# Fitting a nanobody to the surface of PilT

How can a binder cover greasy side chains while satisfying the charges around them? That is the problem at this site on the twitching motility protein PilT from Chloroflexota, where a largely helical surface mixes leucine, isoleucine and valine with acids and lysines. All structures and binding effects here are calculated estimates that experiments would have to confirm.

Target sequence: MTNKGKFVLDTNVIVSAVLMKKSVARQAFDTASQTGDILLSTDVIDELQEVLSRPAFDRYVDEEDRIKFLALLVKESTLIEISEKVTECRDPKDDKFLELAVNGKADLIISGDKDLQVLHPFRGIDILSPREFLDKPS

Starting nanobody: QVQLQESGGGLVQAGGSLRLSCAASGSTFSIIVVGWYRQAPGKQRELVAVILRGRTWYADSVKGRFTISRDNAKNTVYLQMDSLRPEDTAVYYCNAALRIGVRADYWGQGTQVTVSS

Predicted complex (target, then binder):
Amino acid sequence: MTNKGKFVLDTNVIVSAVLMKKSVARQAFDTASQTGDILLSTDVIDELQEVLSRPAFDRYVDEEDRIKFLALLVKESTLIEISEKVTECRDPKDDKFLELAVNGKADLIISGDKDLQVLHPFRGIDILSPREFLDKPS
Amino acid sequence: QVQLQESGGGLVQAGGSLRLSCAASGSTFSIIVVGWYRQAPGKQRELVAVILRGRTWYADSVKGRFTISRDNAKNTVYLQMDSLRPEDTAVYYCNAALRIGVRADYWGQGTQVTVSS
Repeated sequence: MTNKGKFVLDTNVIVSAVLMKKSVARQAFDTASQTGDILLSTDVIDELQEVLSRPAFDRYVDEEDRIKFLALLVKESTLIEISEKVTECRDPKDDKFLELAVNGKADLIISGDKDLQVLHPFRGIDILSPREFLDKPS
Repeated sequence: QVQLQESGGGLVQAGGSLRLSCAASGSTFSIIVVGWYRQAPGKQRELVAVILRGRTWYADSVKGRFTISRDNAKNTVYLQMDSLRPEDTAVYYCNAALRIGVRADYWGQGTQVTVSS
């Protein structure tokens, strides 16, 4: 297969991947970045920057290293401009992941959030947990 | 079209200082992240410093000697390099991610830094 996947990861998956090197979230993040393109929007980047700058995470990973991770993620990701709005989630804050996936023509959203997973498949876009993504044949 | 131009390289004695500049030109400047990379002959390009809006990171090999900073008014990112060593000899590249709706991975042409003993 020569077609690379286009992936959206929710904020919790990315944050868990940064903080916990031996997590399912980290394995999913690493696999997604190695086998395809991670998509980002400015709204998702803004949320990641806000969450990853919280002092409570200093006990897990130094702030500087959390910033390096995010900076490299942004540089290696495909940045998608949002032109079409999506309002589907029970929690409207999660609509940004659907918007990103629709506008970026993603193949997959990787999320442990059951409120997102219940929408699977959304307009032909799969919504899988990190474990389900890792169990998928390549 | 957005272009990045590095400047400020040159020949310097060990222990000396240089300040590199990375200027972005084009119609829209919404710089999200800038990284400085270096590549010595026969080696792979390595990341030495990054700035994401106002937060910084440095590779261990340059920590305490290099300082990355941003001047929003001039739309320019700087790398101040102090206490230079011969091992710092390399071509230095800036790389930026910009908000333009497609691939936003822009590279400059590079500037040579040569540190003599």

Residues are numbered sequentially along each chain, not by an antibody scheme. Edits are always in the binder, and CDR1, CDR2 and CDR3 are its variable loops. Each round is compared with the working design, the best so far.

## Round 1

What do I32V and N95D do? In CDR1, I32 grazes target V74 and L79; in CDR3, N95 hydrogen-bonds to target K75.

Prediction: The variant should bind about as tightly, and neither edit is kept. V32 has no steady contact, while D95 forms a salt bridge with target K75. Trading hydrogen bonds for an ion pair may be a roughly even exchange.

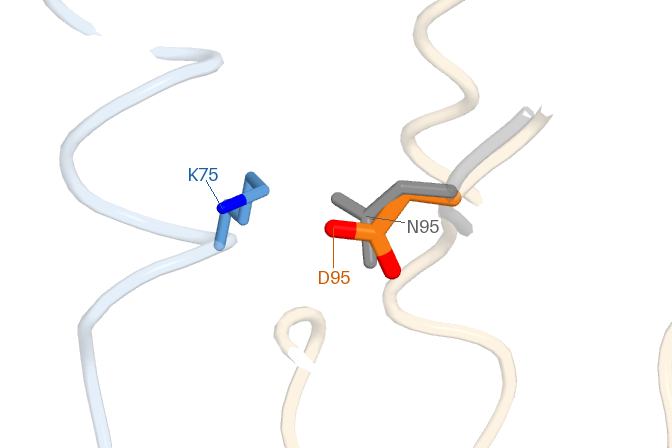
N95D beside target K75, with the old side chain gray, the new one orange and target residues blue. In every panel, a dashed line is a polar contact in that particular model; the text follows the consensus of the predictions, so the two can differ.

## Round 2

What follows from R55L, N95R and L98M? CDR2's R55 pairs with target E63 and rests on I67, N95 bonds to target K75, and CDR3's L98 brushes target L79.

Prediction: This variant is predicted to bind much more weakly and is discarded. No reliable binding arrangement emerges. Removing the charge opposite target E63 and adding a positive one near K75 are both plausible causes.

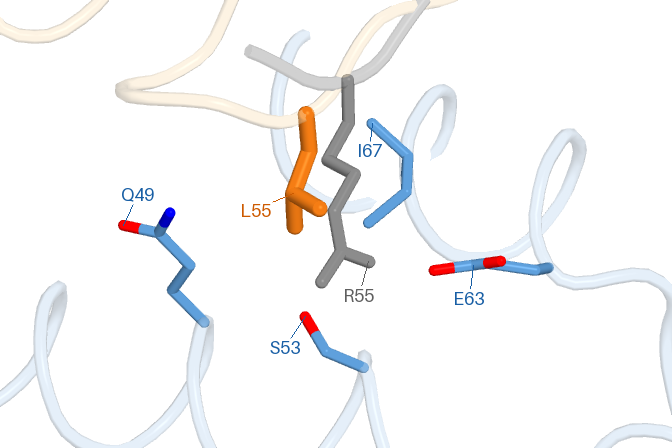
R55L with target Q49, S53, E63 and I67.

## Round 3

How do R55K and L98Y fare? Again, R55 meets target E63 and I67, and L98 skims target L79.

Prediction: The pair is predicted to bind more tightly, and both edits enter the working design. K55 keeps arginine's contacts, Y98 remains peripheral, and binder L52 gains a backbone hydrogen bond to target Q49. That bond may help, but neither edit can be credited alone.

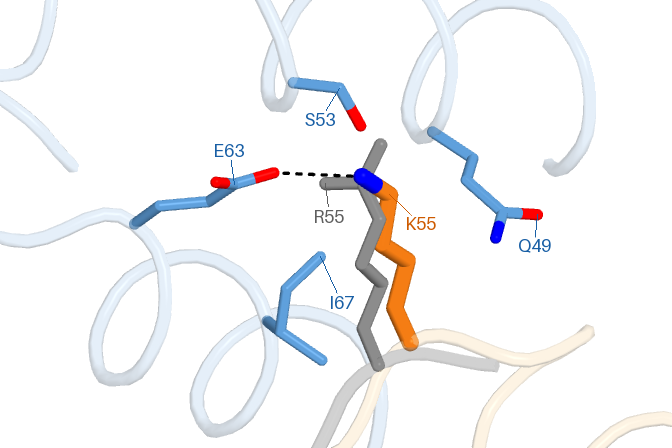
R55K with target Q49, S53, E63 and I67.

## Round 4

What does R53L do? This CDR2 arginine forms a salt bridge with target D46 and lies against Q49.

Prediction: The edit is expected to make the nanobody bind far more weakly, so R53 stays. Leucine meets target T42 and I45, and the binder shifts, losing contacts with target A71 and K75. The salt bridge probably helps position the whole interface.

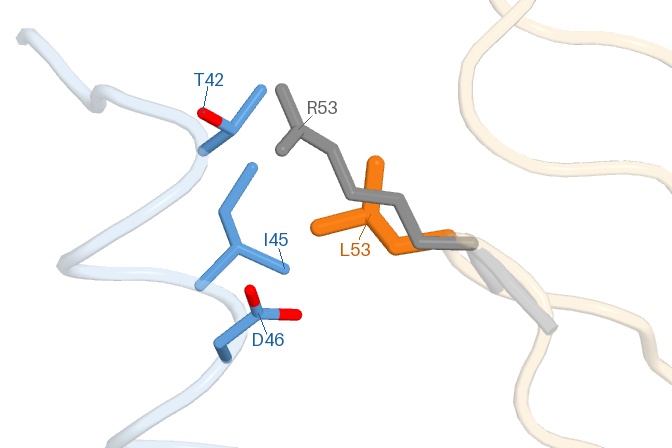
R53L with target T42, I45 and D46, the old binder laid onto the new pose.

## Round 5

What comes of K55N and R99H? K55 contacts target E63 and I67, while CDR3's R99 hydrogen-bonds to target T42.

Prediction: Together they are predicted to bind more weakly, and both are dropped. N55 turns to target Q49 and H99 to target L79. The lost salt bridge with E63 is a likely cost, though it is not tested separately.

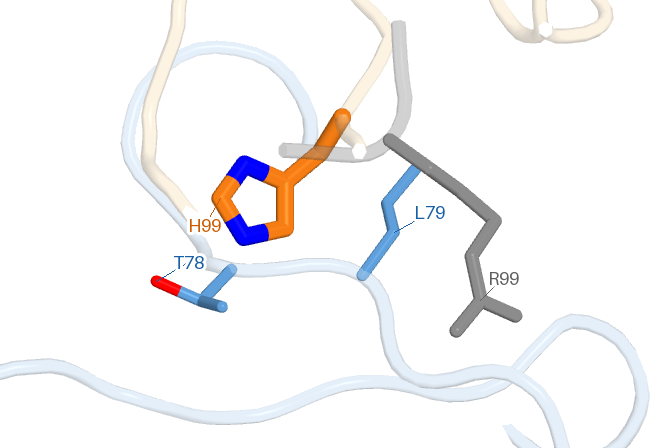
R99H with target T78 and L79, the old binder laid onto the new pose.

## Round 6

What happens with V102T? This CDR3 valine only brushes target T78 and L79.

Prediction: Computed binding is essentially unchanged, and V102 remains. Threonine grazes target T78, and binder R103 picks up target E76. Such a marginal position probably cares little about the added hydroxyl.

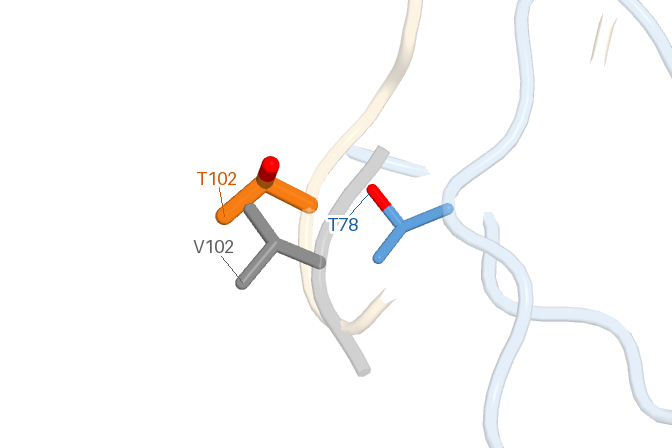
V102T beside target T78.

## Round 7

What do V33T, A97V and G101Y do together? CDR1's V33 lies against target A71, V74 and K75. In CDR3, A97 touches target K75, and G101 skims target residues 78 to 80.

Prediction: The trio is predicted to bind more tightly and is carried forward. V97 reaches target V74 as well as K75, whereas T33 and Y101 make only light contact and N95 loses a hydrogen bond to K75. Valine may fill space that alanine leaves open, but the credit cannot be divided.

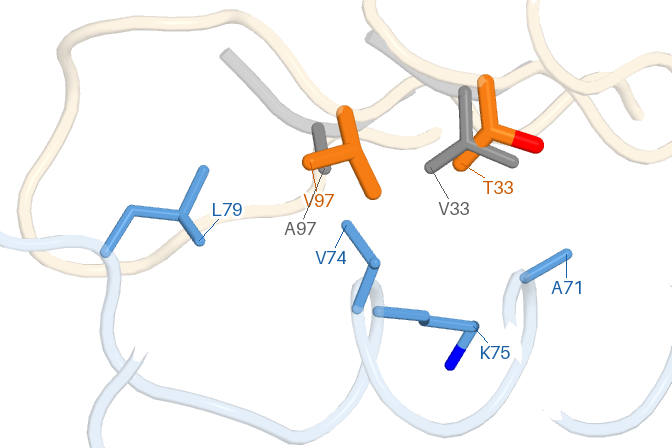
A97V and V33T with target A71, V74, K75 and L79.

## Round 8

What follows from R53K and R99N? R53 pairs with target D46 and touches Q49; R99 rests on target T42.

Prediction: The variant is expected to bind more tightly and becomes the working design. K53 preserves both contacts, and N99 grazes target T42 and L79. Binder Y101 now settles against target L79 and I80, so the gain may come partly from a better-seated CDR3.

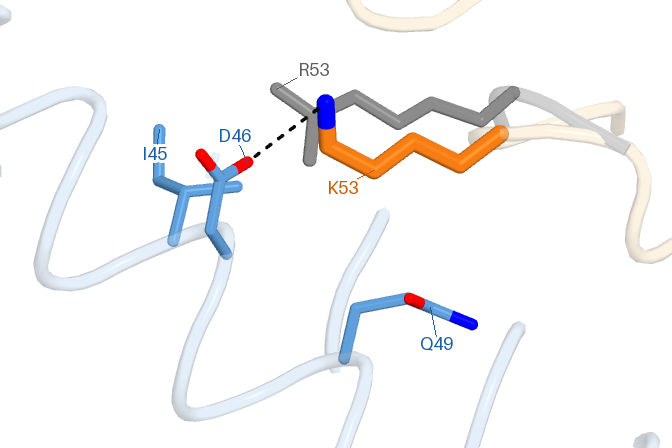
R53K with target I45, D46 and Q49.

## Round 9

What does I100D do? This CDR3 isoleucine makes only glancing contact with target L79.

Prediction: With aspartate, the nanobody is predicted to bind more tightly, and the edit is kept. D100 has no steady partner on the target, so the contacts do not explain the gain.

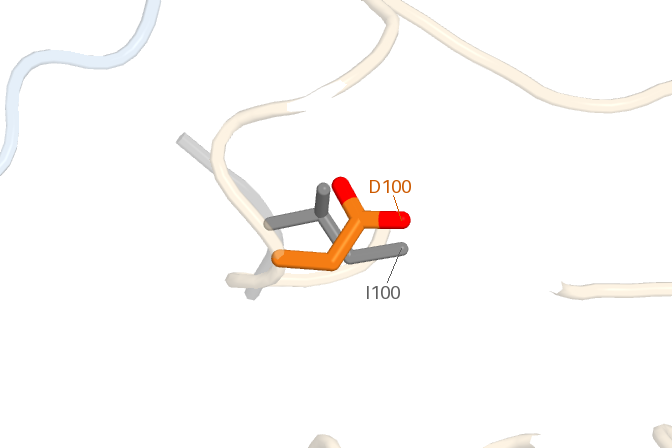
I100D, with no target residue close enough to be drawn.

## Round 10

How do L52V and Y101N fare? CDR2's L52 nestles against target Q49, L70 and A71, while Y101 covers target L79, I80 and E81.

Prediction: The design is predicted to bind much more weakly, and neither edit stays. V52 retains only target A71. N101 still touches target I80 and E81 and hydrogen-bonds to the backbone of that loop. Those bonds apparently cannot offset the surface lost with smaller side chains.

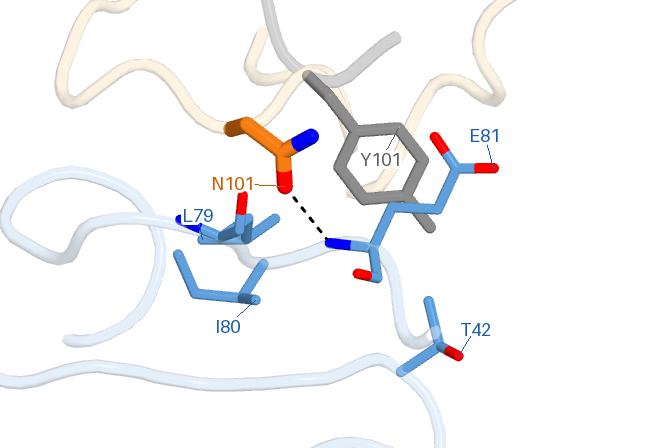
Y101N with target T42, L79, I80 and E81.

## Round 11

What happens with V97W? V97 sits against target V74 and K75.

Prediction: Tryptophan is expected to make the nanobody bind far more weakly, so valine remains. W97 touches the same residues, but binder T33, L47 and L52 lose contact with target V74, K68 and Q49, respectively. The large ring probably props the surfaces apart.

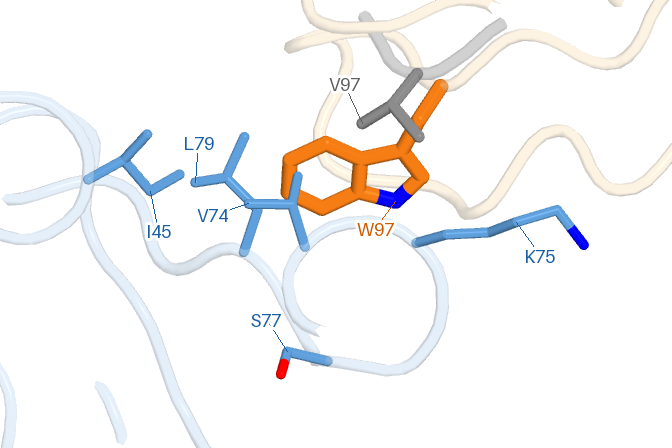
V97W with target I45, V74, K75, S77 and L79.

## Round 12

What comes of K53R and N95T? K53 engages target D46 and Q49, and N95 leans on target K75.

Prediction: This pair is predicted to bind more weakly and is set aside. R53 keeps the salt bridge and T95 still touches target K75, leaving no clear explanation in the contacts.

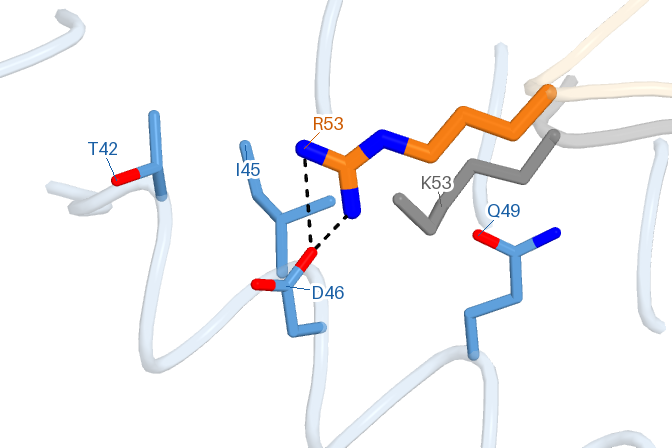
K53R with target T42, I45, D46 and Q49.

## Round 13

What does V50T do? This CDR2 valine lightly touches target A71.

Prediction: The variant is expected to bind about equally well, and V50 is retained. T50 sits more firmly against target A71. Threonine is branched like valine and similar in size, which may be all this position requires.

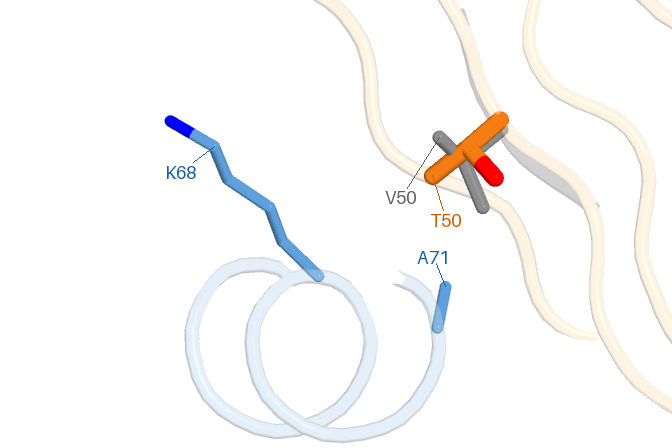
V50T with target K68 and A71.

## Round 14

What follows from W57Y and N95T? CDR2's W57 lies along target E64 and K68 and hydrogen-bonds to D65; N95 touches target K75.

Prediction: The combination is predicted to bind more weakly and is dropped. Y57 keeps target E64 and K68 but loses the bond to D65, while T95 hydrogen-bonds to target K75. The lost bond may matter, though N95T also appears in round 12 and could share the blame.

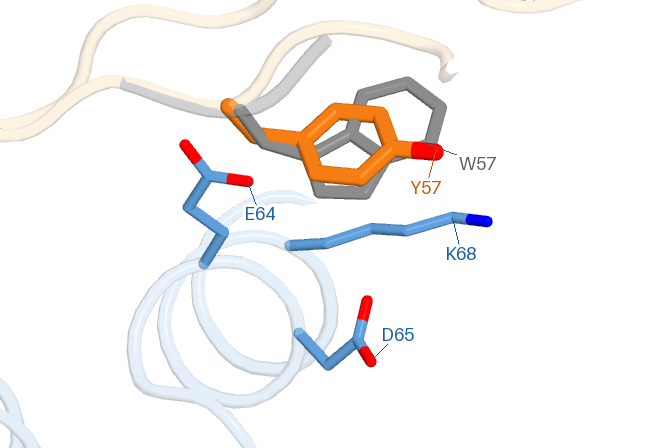
W57Y with target E64, D65 and K68.

## Round 15

What happens with V50G? V50 still just grazes target A71.

Prediction: With glycine, the nanobody is expected to bind more weakly, so V50 stays. G50 makes no steady contact, and binder W57 loses its hydrogen bond to target D65. Since threonine is tolerated, a side chain here probably supports its binder neighbors.

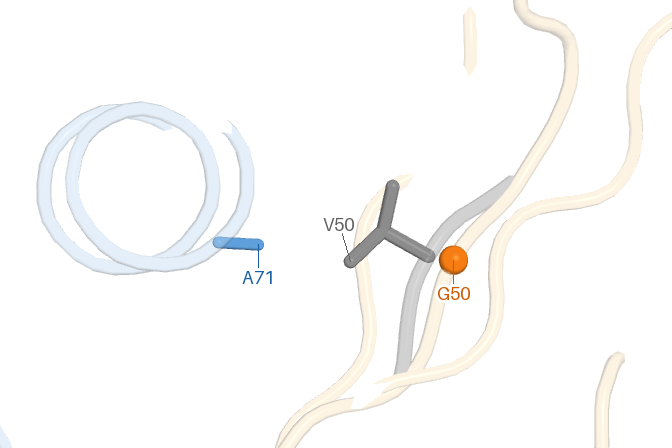
V50G beside target A71.

## Round 16

How do K53L and T56K fare? K53 pairs with target D46 and touches Q49, while CDR2's T56 brushes target E64.

Prediction: The variant is predicted to bind much more weakly and is discarded. L53 touches target I45 and D46 without a salt bridge, and K56 finds no steady partner. The binder shifts, separating its K55 from target E63 and I67. As in round 4, losing the charge at 53 seems to unseat the interface.

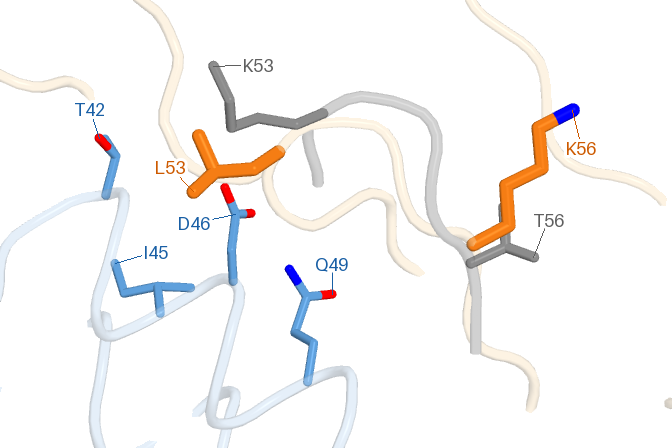
K53L and T56K with target T42, I45, D46 and Q49, the old binder laid onto the new pose.

## Round 17

What does Y101V do? Y101 spans target L79, I80 and E81.

Prediction: Valine is expected to leave the nanobody binding more weakly, and tyrosine stays. V101 reaches only target E81, suggesting that this position needs breadth as well as nonpolar character.

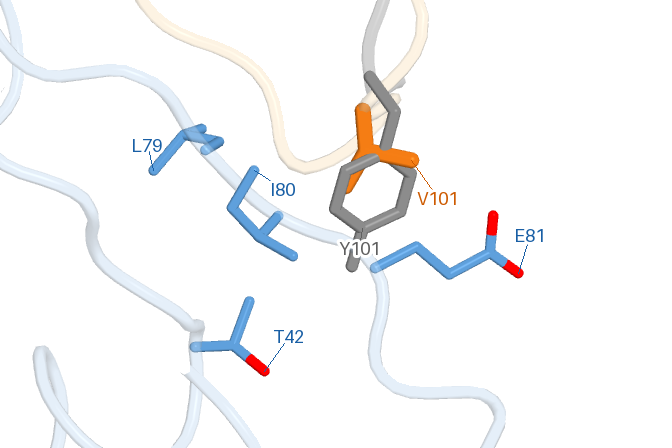
Y101V with target T42, L79, I80 and E81.

## Round 18

What comes of L52D, W57F and N95V? L52 contacts target Q49, L70 and A71; W57 meets target E64, D65 and K68; N95 touches target K75.

Prediction: The trio is predicted to bind far more weakly and is not adopted. The complex has no dependable modelled arrangement. Burying an acid against target L70 and A71 is probably costly, and phenylalanine cannot hydrogen-bond to D65, but these effects are not separated.

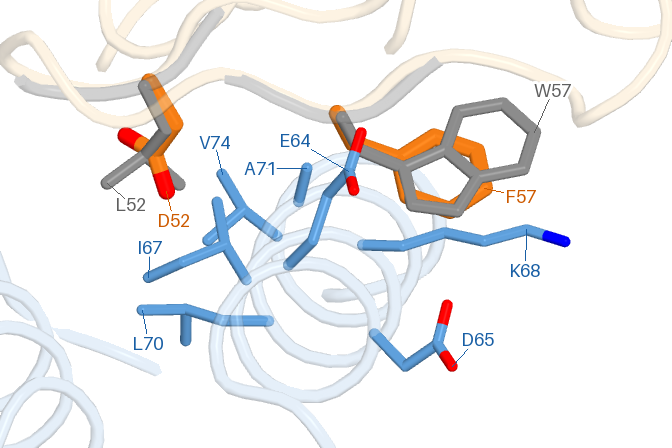
L52D and W57F with target E64, D65, I67, K68, L70, A71 and V74, the variant laid onto the earlier design's pose.

## What this target wants

The best design comes from round 9 and carries V33T, R53K, R55K, A97V, L98Y, R99N, I100D and G101Y. It is predicted to bind much more tightly than the start, with a confidently modelled interface.

Final nanobody: QVQLQESGGGLVQAGGSLRLSCAASGSTFSIITVGWYRQAPGKQRELVAVILKGKTWYADSVKGRFTISRDNAKNTVYLQMDSLRPEDTAVYYCNAVYNDYVRADYWGQGTQVTVSS

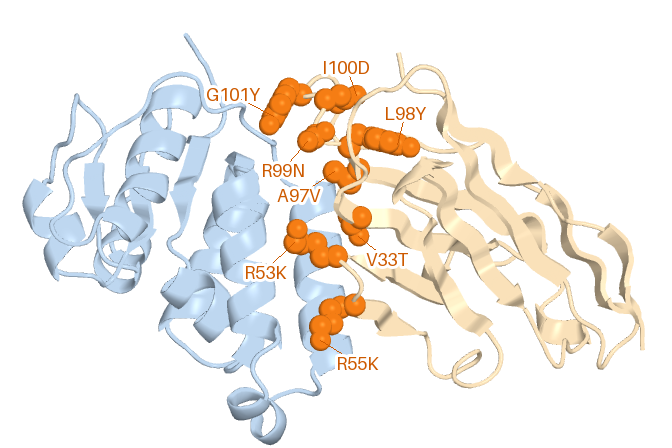
The final complex, with the target pale blue, the binder pale orange and side chains that differ from the start as orange spheres.

The predictions favor positive charges at binder 53 and 55, facing target D46 and E63, with lysine at both in the best design. Binder K63 and D105, never edited, add salt bridges to target E64 and K75.

Around those ion pairs, the predictions favor fitted side chains: leucine at binder 52 against target L70 and A71, tryptophan at 57 bonding to target D65, valine at 97 against target V74 and K75, and a broad tyrosine at 101 across target L79 to E81. Binder 50 suits a small branched residue, and 100 favors aspartate over isoleucine. Asparagine or aspartate at 95 appears compatible with target K75.

The predictions argue against leucine at 53, a large ring at 97, glycine at 50 and valine at 101. Less certainly, because these edits come in combinations, they discourage removing the charge at 55, shrinking or charging 52, and replacing tryptophan at 57.